Researcher: What surface does this minibinder cover on its target, the DNA-binding transcriptional regulator YbjK from Crossiella?

The target sequence is: MSNEQPTRREAIADAAIEVLAEHGSRGLTHRAVDAKAGIAAGSTSYYFRTRLALLEAAQARVAQRQLALMTAFAAAEPKSALELAQLITGNMHAIRADPTLTIAMMELTLEAVRRPELRPGVAEARNLFVDWQDRMLRAIGGPDPSPDLTQLLASLGTGMVVELLSLGDAAPAAFFDAEAQARNFHRLLGNY

The 63-residue starting binder is: MRLPWRRASSAPLTPDEAAELAREFMRLVADGADEDEAVAVYFDIEYRLTGSPGFEEYYERVR

Predicted structure:
């Protein structure tokens, strides 16, 4: 039953994600989430008593949604640098078309700077992405990348996503150019 | 292949179905001519795996 309807908690967390993306962290209140979800006033506070609990719920839901997509794309088994680059550029198109989840992730990441309770969730989400990157790089036939390289690539991926959204129409065309990205993989990852 | 007008309230994806949709997404990206369809497939995967409302919002924006 886990993949046909979101639970009540998940639906509230999805509404919190939308509030974060639309109004930023300052706009995240129980009342704003009740209104976004179309549920009775007080409903969000019944499930998530504090603002920190609500932030943690949104953070967990972002990670859950990202993991589902990453799992599906790993199962597609891209087999070349070009196929991996096509997946990455396709993800850039999707984020540009609906940046909601990504903006919420960025807001929660900034909240973690001031709220140590959120830092473990940021680290967990980042580690899932690093592990996914490692699987993809192995699948395309490269040597085992060093742990330091996979950490750097995760940081570069985050930077690309931030620039994709903050630059708007000025975002580099290369973000959408799978052949250029495939060439960049070869230049950066070479024979180590 | 799923058409956009038939995606609402779909049955849950099996792992094999999710992989097939992900491969379709990659093919559409490779073709380059079907960006809107590629994006629709991307969010259909997310919706069917998690129940998130993102696909409906995208669909309304592209109308």
């Amino acid at each position: 039953m886990s993949n046909e309807q979101p639970t009540r908690r998940e639906a509230i967390a999805d509404a919190a994600i939308e509030v974060l993306a639309e109004h930023g962290s300052r706009g995240l209140t129980h009342r704003a989430v009740d209104a976004k979800a179309g549920i009775a006033a007080g409903s969000t506070s019944y499930y998530f008593r504090t603002r920190l609990a609500l932030l943690e719920a949104a953070q967990a839901r972002v990670a859950q949604r990202q993991l589902a997509l990453m799992t599906a794309f790993a199962a597609a088994e891209p087999k070349s640098a070009l196929e991996l680059a096509q997946l990455i550029t396709g993800n850039m198109h999707a984020i540009r078309a609906d940046p909601t989840l990504t903006i919420a992730m960025m807001e929660l990441t900034l909240e973690a700077v001031r709220r140590p309770e959120l830092r473990p969730g940021v680290a967990e989400a980042r580690n899932l992405f690093v592990d996914w990157q490692d699987r993809m790089l192995r699948a395309i036939g490269g040597p085992d990348p060093s742990p330091d390289l996979t950490q750097l690539l995760a940081s570069l991926g985050t930077g690309m996503v931030v620039e994709l959204l903050s630059l708007g129409d000025a975002a580099p065309a290369a973000f959408f150019d799978a052949e250029a990205q495939a060439r960049n993989f070869h230049r950066l990852l070479g024979n180590y | 292949m799923r058409l956009p007008w038939r995606r609402a309230s779909s049955a849950p994806l099996t792992p094999d179905e999710a992989a097939e949709l992900a491969r379709e997404f990659m093919r559409l990206v490779a073709d380059g001519a079907d960006e809107d369809e590629a994006v629709a497939v991307y969010f259909d995967i997310e919706y069917r795996l998690t129940g998130s409302p993102g696909f409906e919002e995208y669909y309304e924006r592209v109308r």

Modeller: It covers a mostly helical surface with a nonpolar centre, including target L69, F73, L87, G90 and A94, bordered by charged residues such as E18, R65 and D98. Binder helices 1 and 2 lie across the centre, with helix 3 at the edge. All structures and effects here come from computational predictions assessed at the interface, not from measurement. Each variant is compared with the incumbent, the best design so far.

Researcher: What happens with the binder changes M26→N, R48→T, P53→K and Y58→L?

Modeller: Predicted affinity is much lower, so the starting design stays. There, M26 rests on target P78, loop residue P53 on target D14 and Y58 on target A97, while R48 has no regular partner. Disturbing three packing sites together may be the cause, but the variant cannot be placed reliably, so its contacts are unknown.

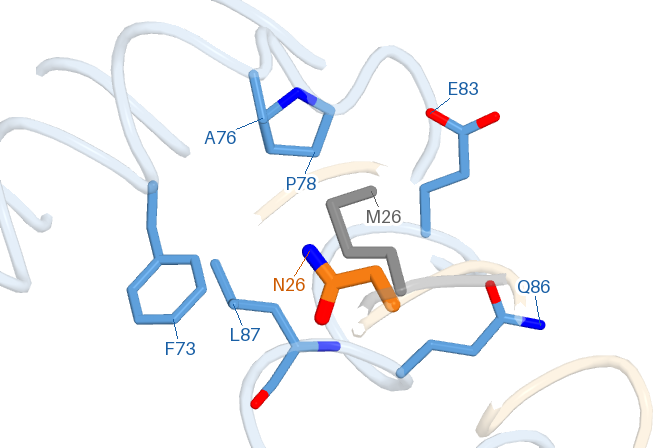
M26→N is overlaid on the earlier pose near target P78 and L87, with the old side chain gray, the new one orange and target residues blue. Each close-up shows one of several predicted models, with close polar atoms joined by dashes; the description keeps to bonds found in a majority of the models.

Researcher: What about F25→Y and F43→M?

Modeller: The pair is expected to hurt. In helix 1, F25 contacts target F73, L87 and G90. Tyrosine retains only F73 and hydrogen-bonds to the backbone of target Q86. In helix 2, M43 keeps target A94 but loses D98. The binder shifts and sheds other contacts, suggesting that the new bond does not repay the lost packing.

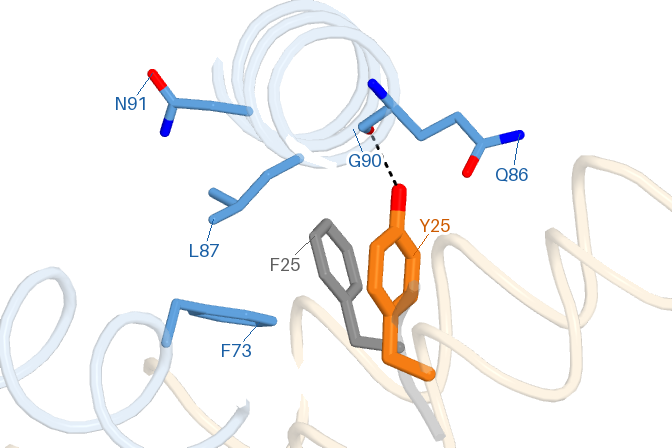
F25→Y is shown with target F73, Q86, L87 and G90.

Researcher: And A18→K, E57→N, Y58→E and R61→Y?

Modeller: Predicted binding is reduced. K18 sits more firmly against target A72, and N57 removes an acid from beside target E18 and D98. However, E58 gives up packing against target A97 and puts another acid near target E18. Binder position 61 also loses its salt bridge to target D98 and its hydrogen bond to the A97 backbone. These helix 3 losses probably outweigh the gains.

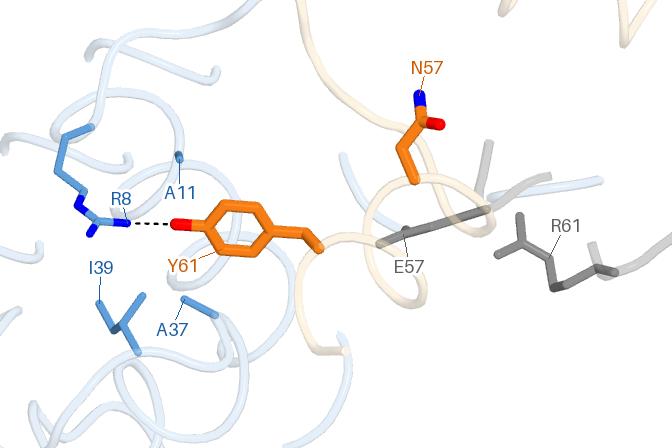
R61→Y and E57→N are shown with target R8, A11, A37 and I39, the old binder overlaid on the new pose.

Researcher: How do A18→Y, F25→K, E35→V and F43→M fare?

Modeller: This is expected to be a much weaker binder, with no dependable placement. Lysine brings a charge where F25 meets nonpolar target F73 and L87, and valine cannot reproduce the hydrogen bond from E35 to target H93. Either could contribute.

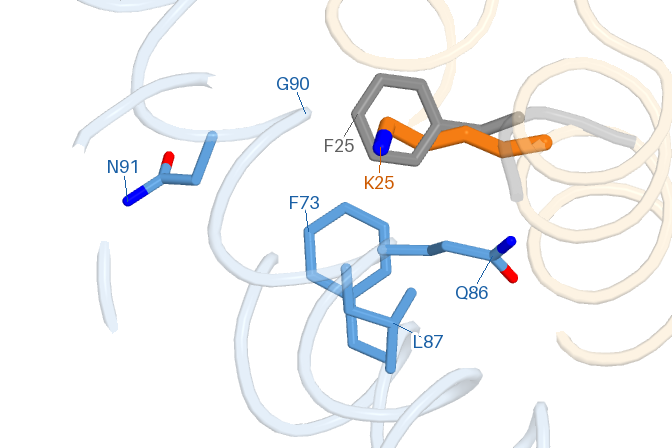
F25→K appears beside target F73, L87 and G90.

Researcher: What do F25→Y, A30→Y and S52→D do?

Modeller: They greatly reduce predicted binding. In the incumbent, A30 just grazes target Q86, and loop residue S52 lies against target R65. Added bulk at binder positions 25 and 30 might hinder the seating of helix 1, though the modelled complex is too uncertain to show it.

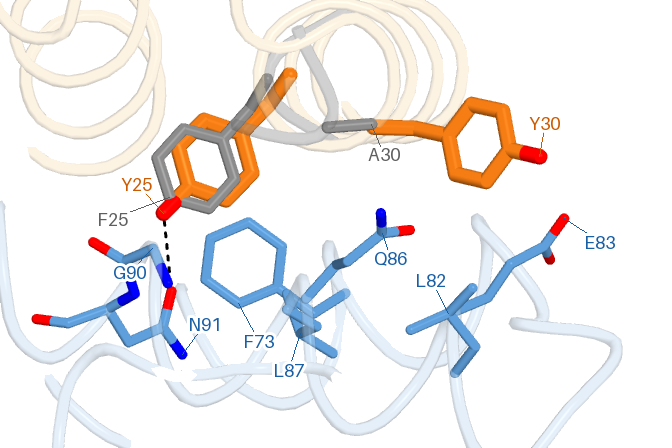
F25→Y and A30→Y are drawn with target F73, E83, Q86 and L87.

Researcher: How about E35→D, R48→H, L49→R and T50→N?

Modeller: Predicted affinity is far lower, and no clear binding arrangement emerges. All four lie in helix 2, where E35 normally reaches target H93, L49 covers target A68, and the T50 backbone hydrogen-bonds to target R61. A shorter acid may fall short, and arginine seems ill suited to covering alanine.

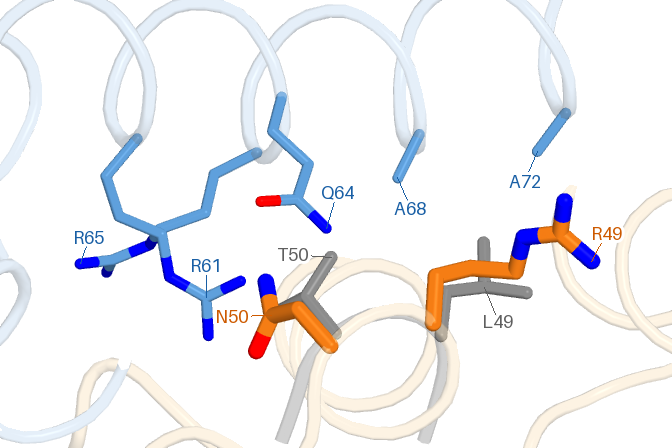
T50→N and L49→R are shown with target R61, R65 and A68.

Researcher: And R48→E with L49→G?

Modeller: These are expected to hurt badly, and the binder's position is unresolved. Since R48 has no consistent target contact, suspicion falls on glycine, which removes the side chain covering target A68 and may loosen helix 2. The charge reversal could also matter.

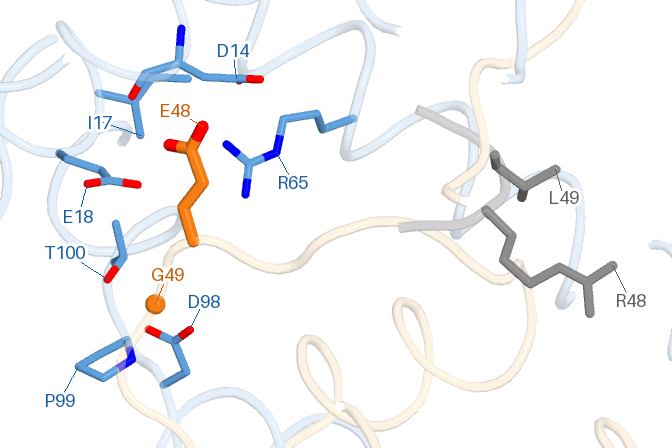
L49→G and R48→E are overlaid on the earlier pose, with target D14, E18, R65 and D98 drawn.

Researcher: What follows from F25→W, V29→S and E57→D?

Modeller: Predicted affinity is lower. W25 keeps the phenylalanine's partners and adds target N91, but S29 only brushes target Q86 and G90, where valine fits closely. D57 still places an acid near target E18, and binder I45 loses target L69. The larger ring apparently cannot offset thinner packing elsewhere.

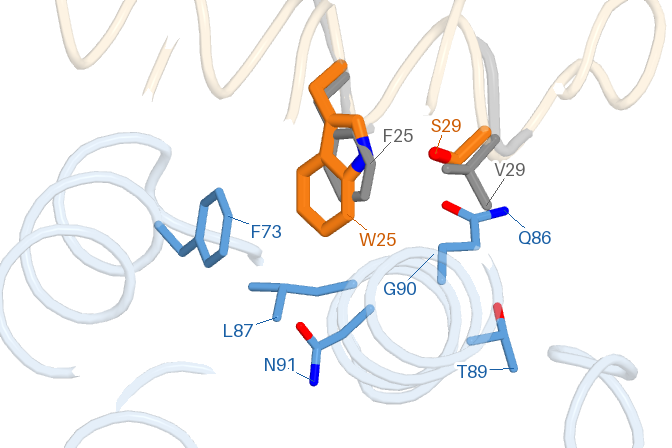
F25→W and V29→S appear with target F73, Q86, G90 and N91.

Researcher: What about A19→L, R23→F, F25→W and Y42→H?

Modeller: Predicted binding is sharply reduced, leaving no trustworthy picture of the new contacts. The original Y42 nestles among target L69, F73, N91 and A94 and hydrogen-bonds to N91. Histidine may not fill that space. The bulky hydrophobic replacements might also disturb helix 1, where A19 and R23 meet target A75 and A76.

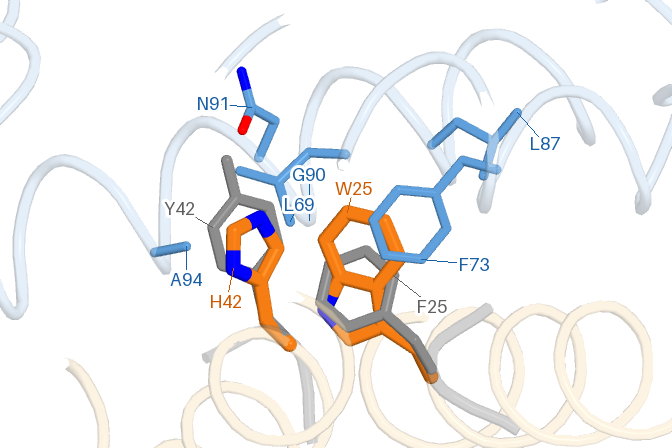
Y42→H and F25→W are shown among target L69, F73, N91 and A94.

Researcher: How do F25→Y, M26→Y, V29→S and E57→Y compare?

Modeller: The variant is expected to be a far weaker binder, and its orientation is uncertain. Removing the acid at binder position 57 is not enough here. Plausibly, making three hydrophobic helix 1 residues more polar spoils their fit around target F73, P78, L87 and G90.

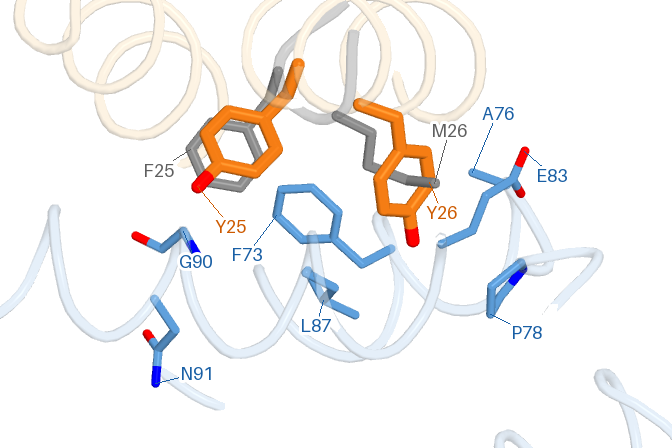
M26→Y and F25→Y are drawn beside target F73, P78 and L87.

Researcher: And E35→P, F43→E, E46→Q and L49→A?

Modeller: Together they are expected to hurt. P35 loses target H93, E43 replaces aromatic packing with a negative charge near target D98, and A49 hardly reaches target A68. Q46 hydrogen-bonds to target R65 but cannot keep the salt bridge. The binder shifts, and its new contacts seemingly fail to cover these losses along helix 2.

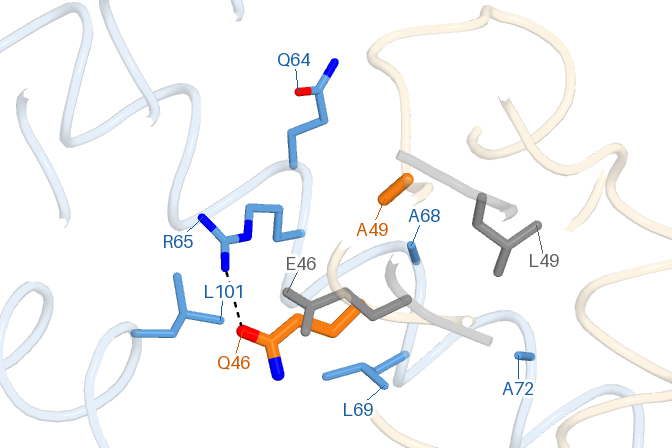
E46→Q and L49→A appear with target R65, A68, L69 and L101.

Researcher: What do S10→T, Y47→G and E57→R do?

Modeller: Predicted affinity is higher, and this becomes the incumbent. Where E57 faces like charges, R57 forms salt bridges with target E18 and D98, and also packs against and hydrogen-bonds to target T100. Binder R61 loses its own bridge to that aspartate. Binder positions 10 and 47 have no lasting target contact before or after, so the charge reversal is the likeliest cause, although it is not isolated.

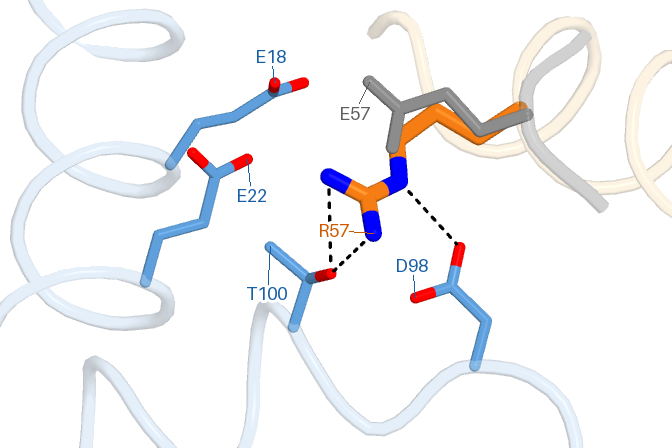
E57→R is shown with target E18, E22, D98 and T100.

Researcher: How about A22→I, L49→I and G51→W?

Modeller: Predicted binding is greatly reduced against the new incumbent. I22 adds target A76, I49 adds target L69, and W51, replacing a lightly engaged loop glycine, lies against target Q5, P6 and E10. Yet the binder moves, separating its F25, M26 and V29 from target F73, P78 and Q86, respectively. The extra bulk may lever helix 1 out of place.

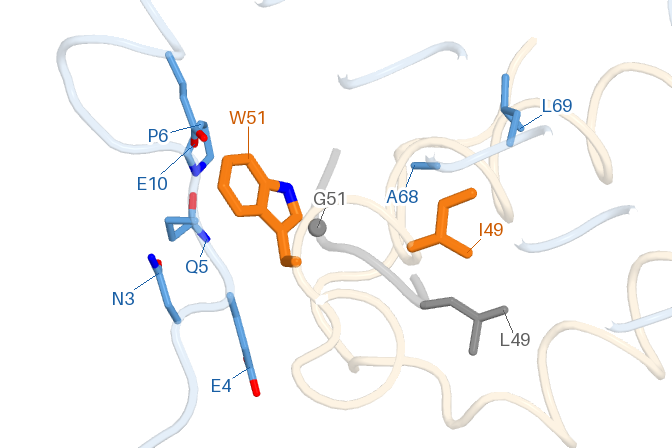
G51→W and L49→I are shown with target P6, E10, A68 and L69, the old binder overlaid on the new pose.

Researcher: And F25→Y with G51→K?

Modeller: Predicted affinity is much lower. Here Y25 keeps the phenylalanine's packing and adds hydrogen bonds to the backbone of target G90 and N91, while K51 meets target P6. But the binder shifts, and its V39, I45 and S52 lose target A94, L69 and R65, respectively. Local gains again seem to cost the wider fit.

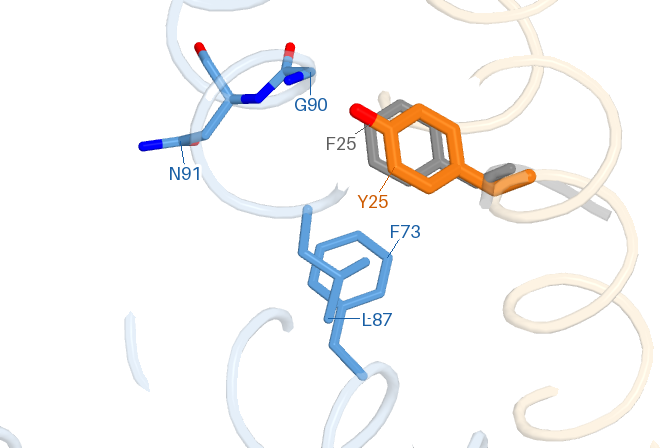
F25→Y appears among target F73, L87, G90 and N91.

Researcher: What happens with S9→P, A30→G, A38→I and G54→A?

Modeller: Predicted binding is improved, and all four carry forward. In helix 2, I38 reaches target H93, which alanine does not, while P9, G30 and A54 only skim the target. Binder R61 regains its salt bridge to target D98, and V29 trades target G90 for T89. The added packing and restored bridge are plausible contributors, but no single change can take the credit.

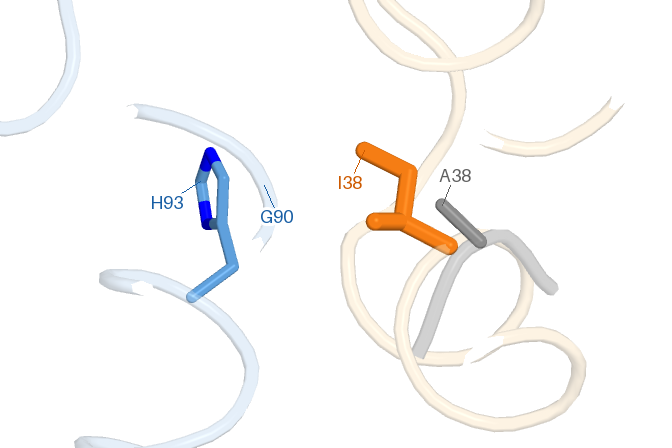
A38→I is drawn with target G90 and H93.

Researcher: How do V29→I, R48→Q and S52→I fare?

Modeller: They are expected to hurt severely. I29 keeps target Q86 and swaps T89 for G90, I52 adds target D14 to R65, and binder position 48 stays marginal. Meanwhile, V39 and F43 both lose target A94, and I45 loses target L69. Larger residues at the edges may lift helix 2 from the nonpolar centre.

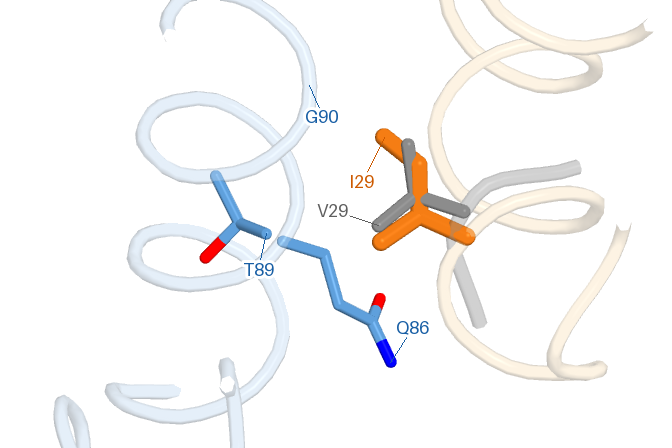
V29→I is shown beside target Q86, T89 and G90.

Researcher: What about A40→L and E56→R?

Modeller: This is expected to be a stronger binder and becomes the incumbent. Neither position 40 in helix 2 nor 56 in helix 3 consistently touches the target, before or after, so the contacts do not explain the gain.

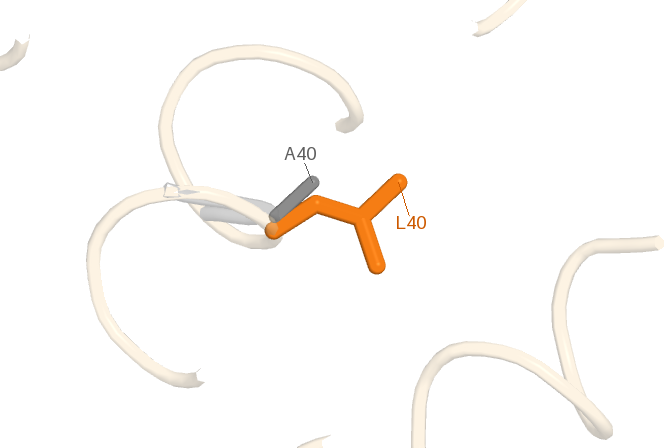
A40→L is shown with no target residue close enough to draw.

Researcher: And P12→A, M26→L, E46→Q and P53→F?

Modeller: Predicted affinity is far lower, so the incumbent stays. There, M26 now spans target E83, Q86 and L87, whereas leucine misses E83. Q46 exchanges the salt bridge to target R65 for a hydrogen bond, F53 loses proline's contact with target D14, and A12 merely grazes the target's N-terminus. These losses may add up.

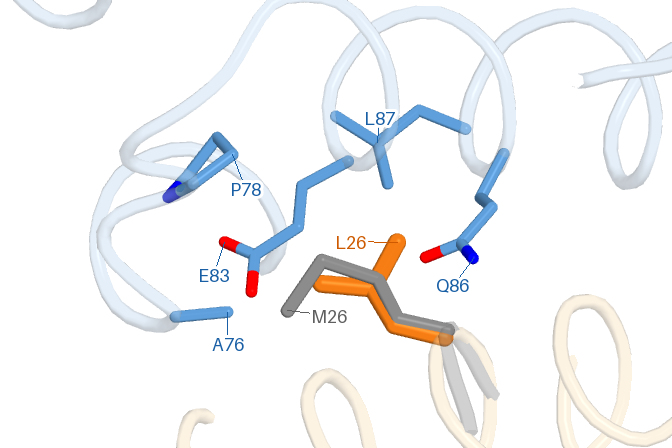
M26→L appears with target P78, E83, Q86 and L87.

Researcher: Which design is best overall?

Modeller: The one carrying S9→P, S10→T, A30→G, A38→I, A40→L, Y47→G, G54→A, E56→R and E57→R. Its predicted affinity is much higher than the starting design's, and its interface is confidently modelled.

Its sequence is: MRLPWRRAPTAPLTPDEAAELAREFMRLVGDGADEDEIVLVYFDIEGRLTGSPAFRRYYERVR

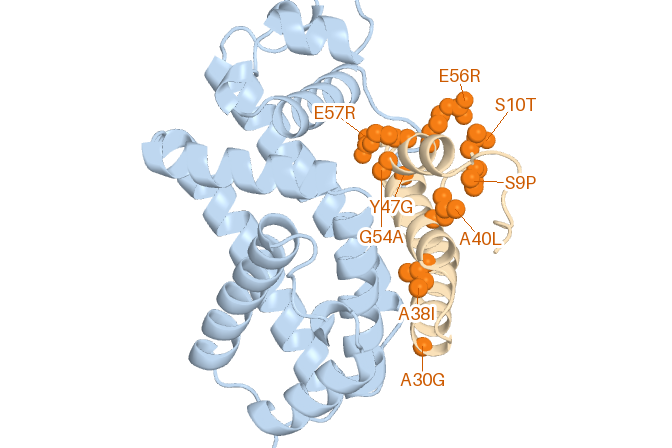
The whole final complex shows the target in pale blue and the binder in pale orange, with side chains that differ from the start as orange spheres.

Researcher: What does this target want from a binder?

Modeller: The predictions favor closely fitted hydrophobic side chains at the centre: F25 against target F73, L87 and G90, V39 and F43 against target A94, and I45 and L49 against target L69 and A68. Binder M26 and V29 extend that packing along helix 1, while Y42 combines an aromatic ring with a hydrogen bond to target N91.

Around the rim they favor complementary charges: binder acids E35 and E46 opposite target R96 and R65, binder R57 opposite target E18 and D98, and binder R61 also pairing with that aspartate. Binder R23 adds hydrogen bonds to the target backbone at A75 and A76.

Because the changes come in groups, lessons about single positions remain inferences. Still, every variant replacing binder F25, M26, V29, E35, F43, E46 or L49 has lower predicted affinity, even when the substitution is conservative. The predictions favor keeping those side chains, avoiding acids near target E18 and D98, and avoiding bulk or hydrogen bonds that come at the expense of the central packing.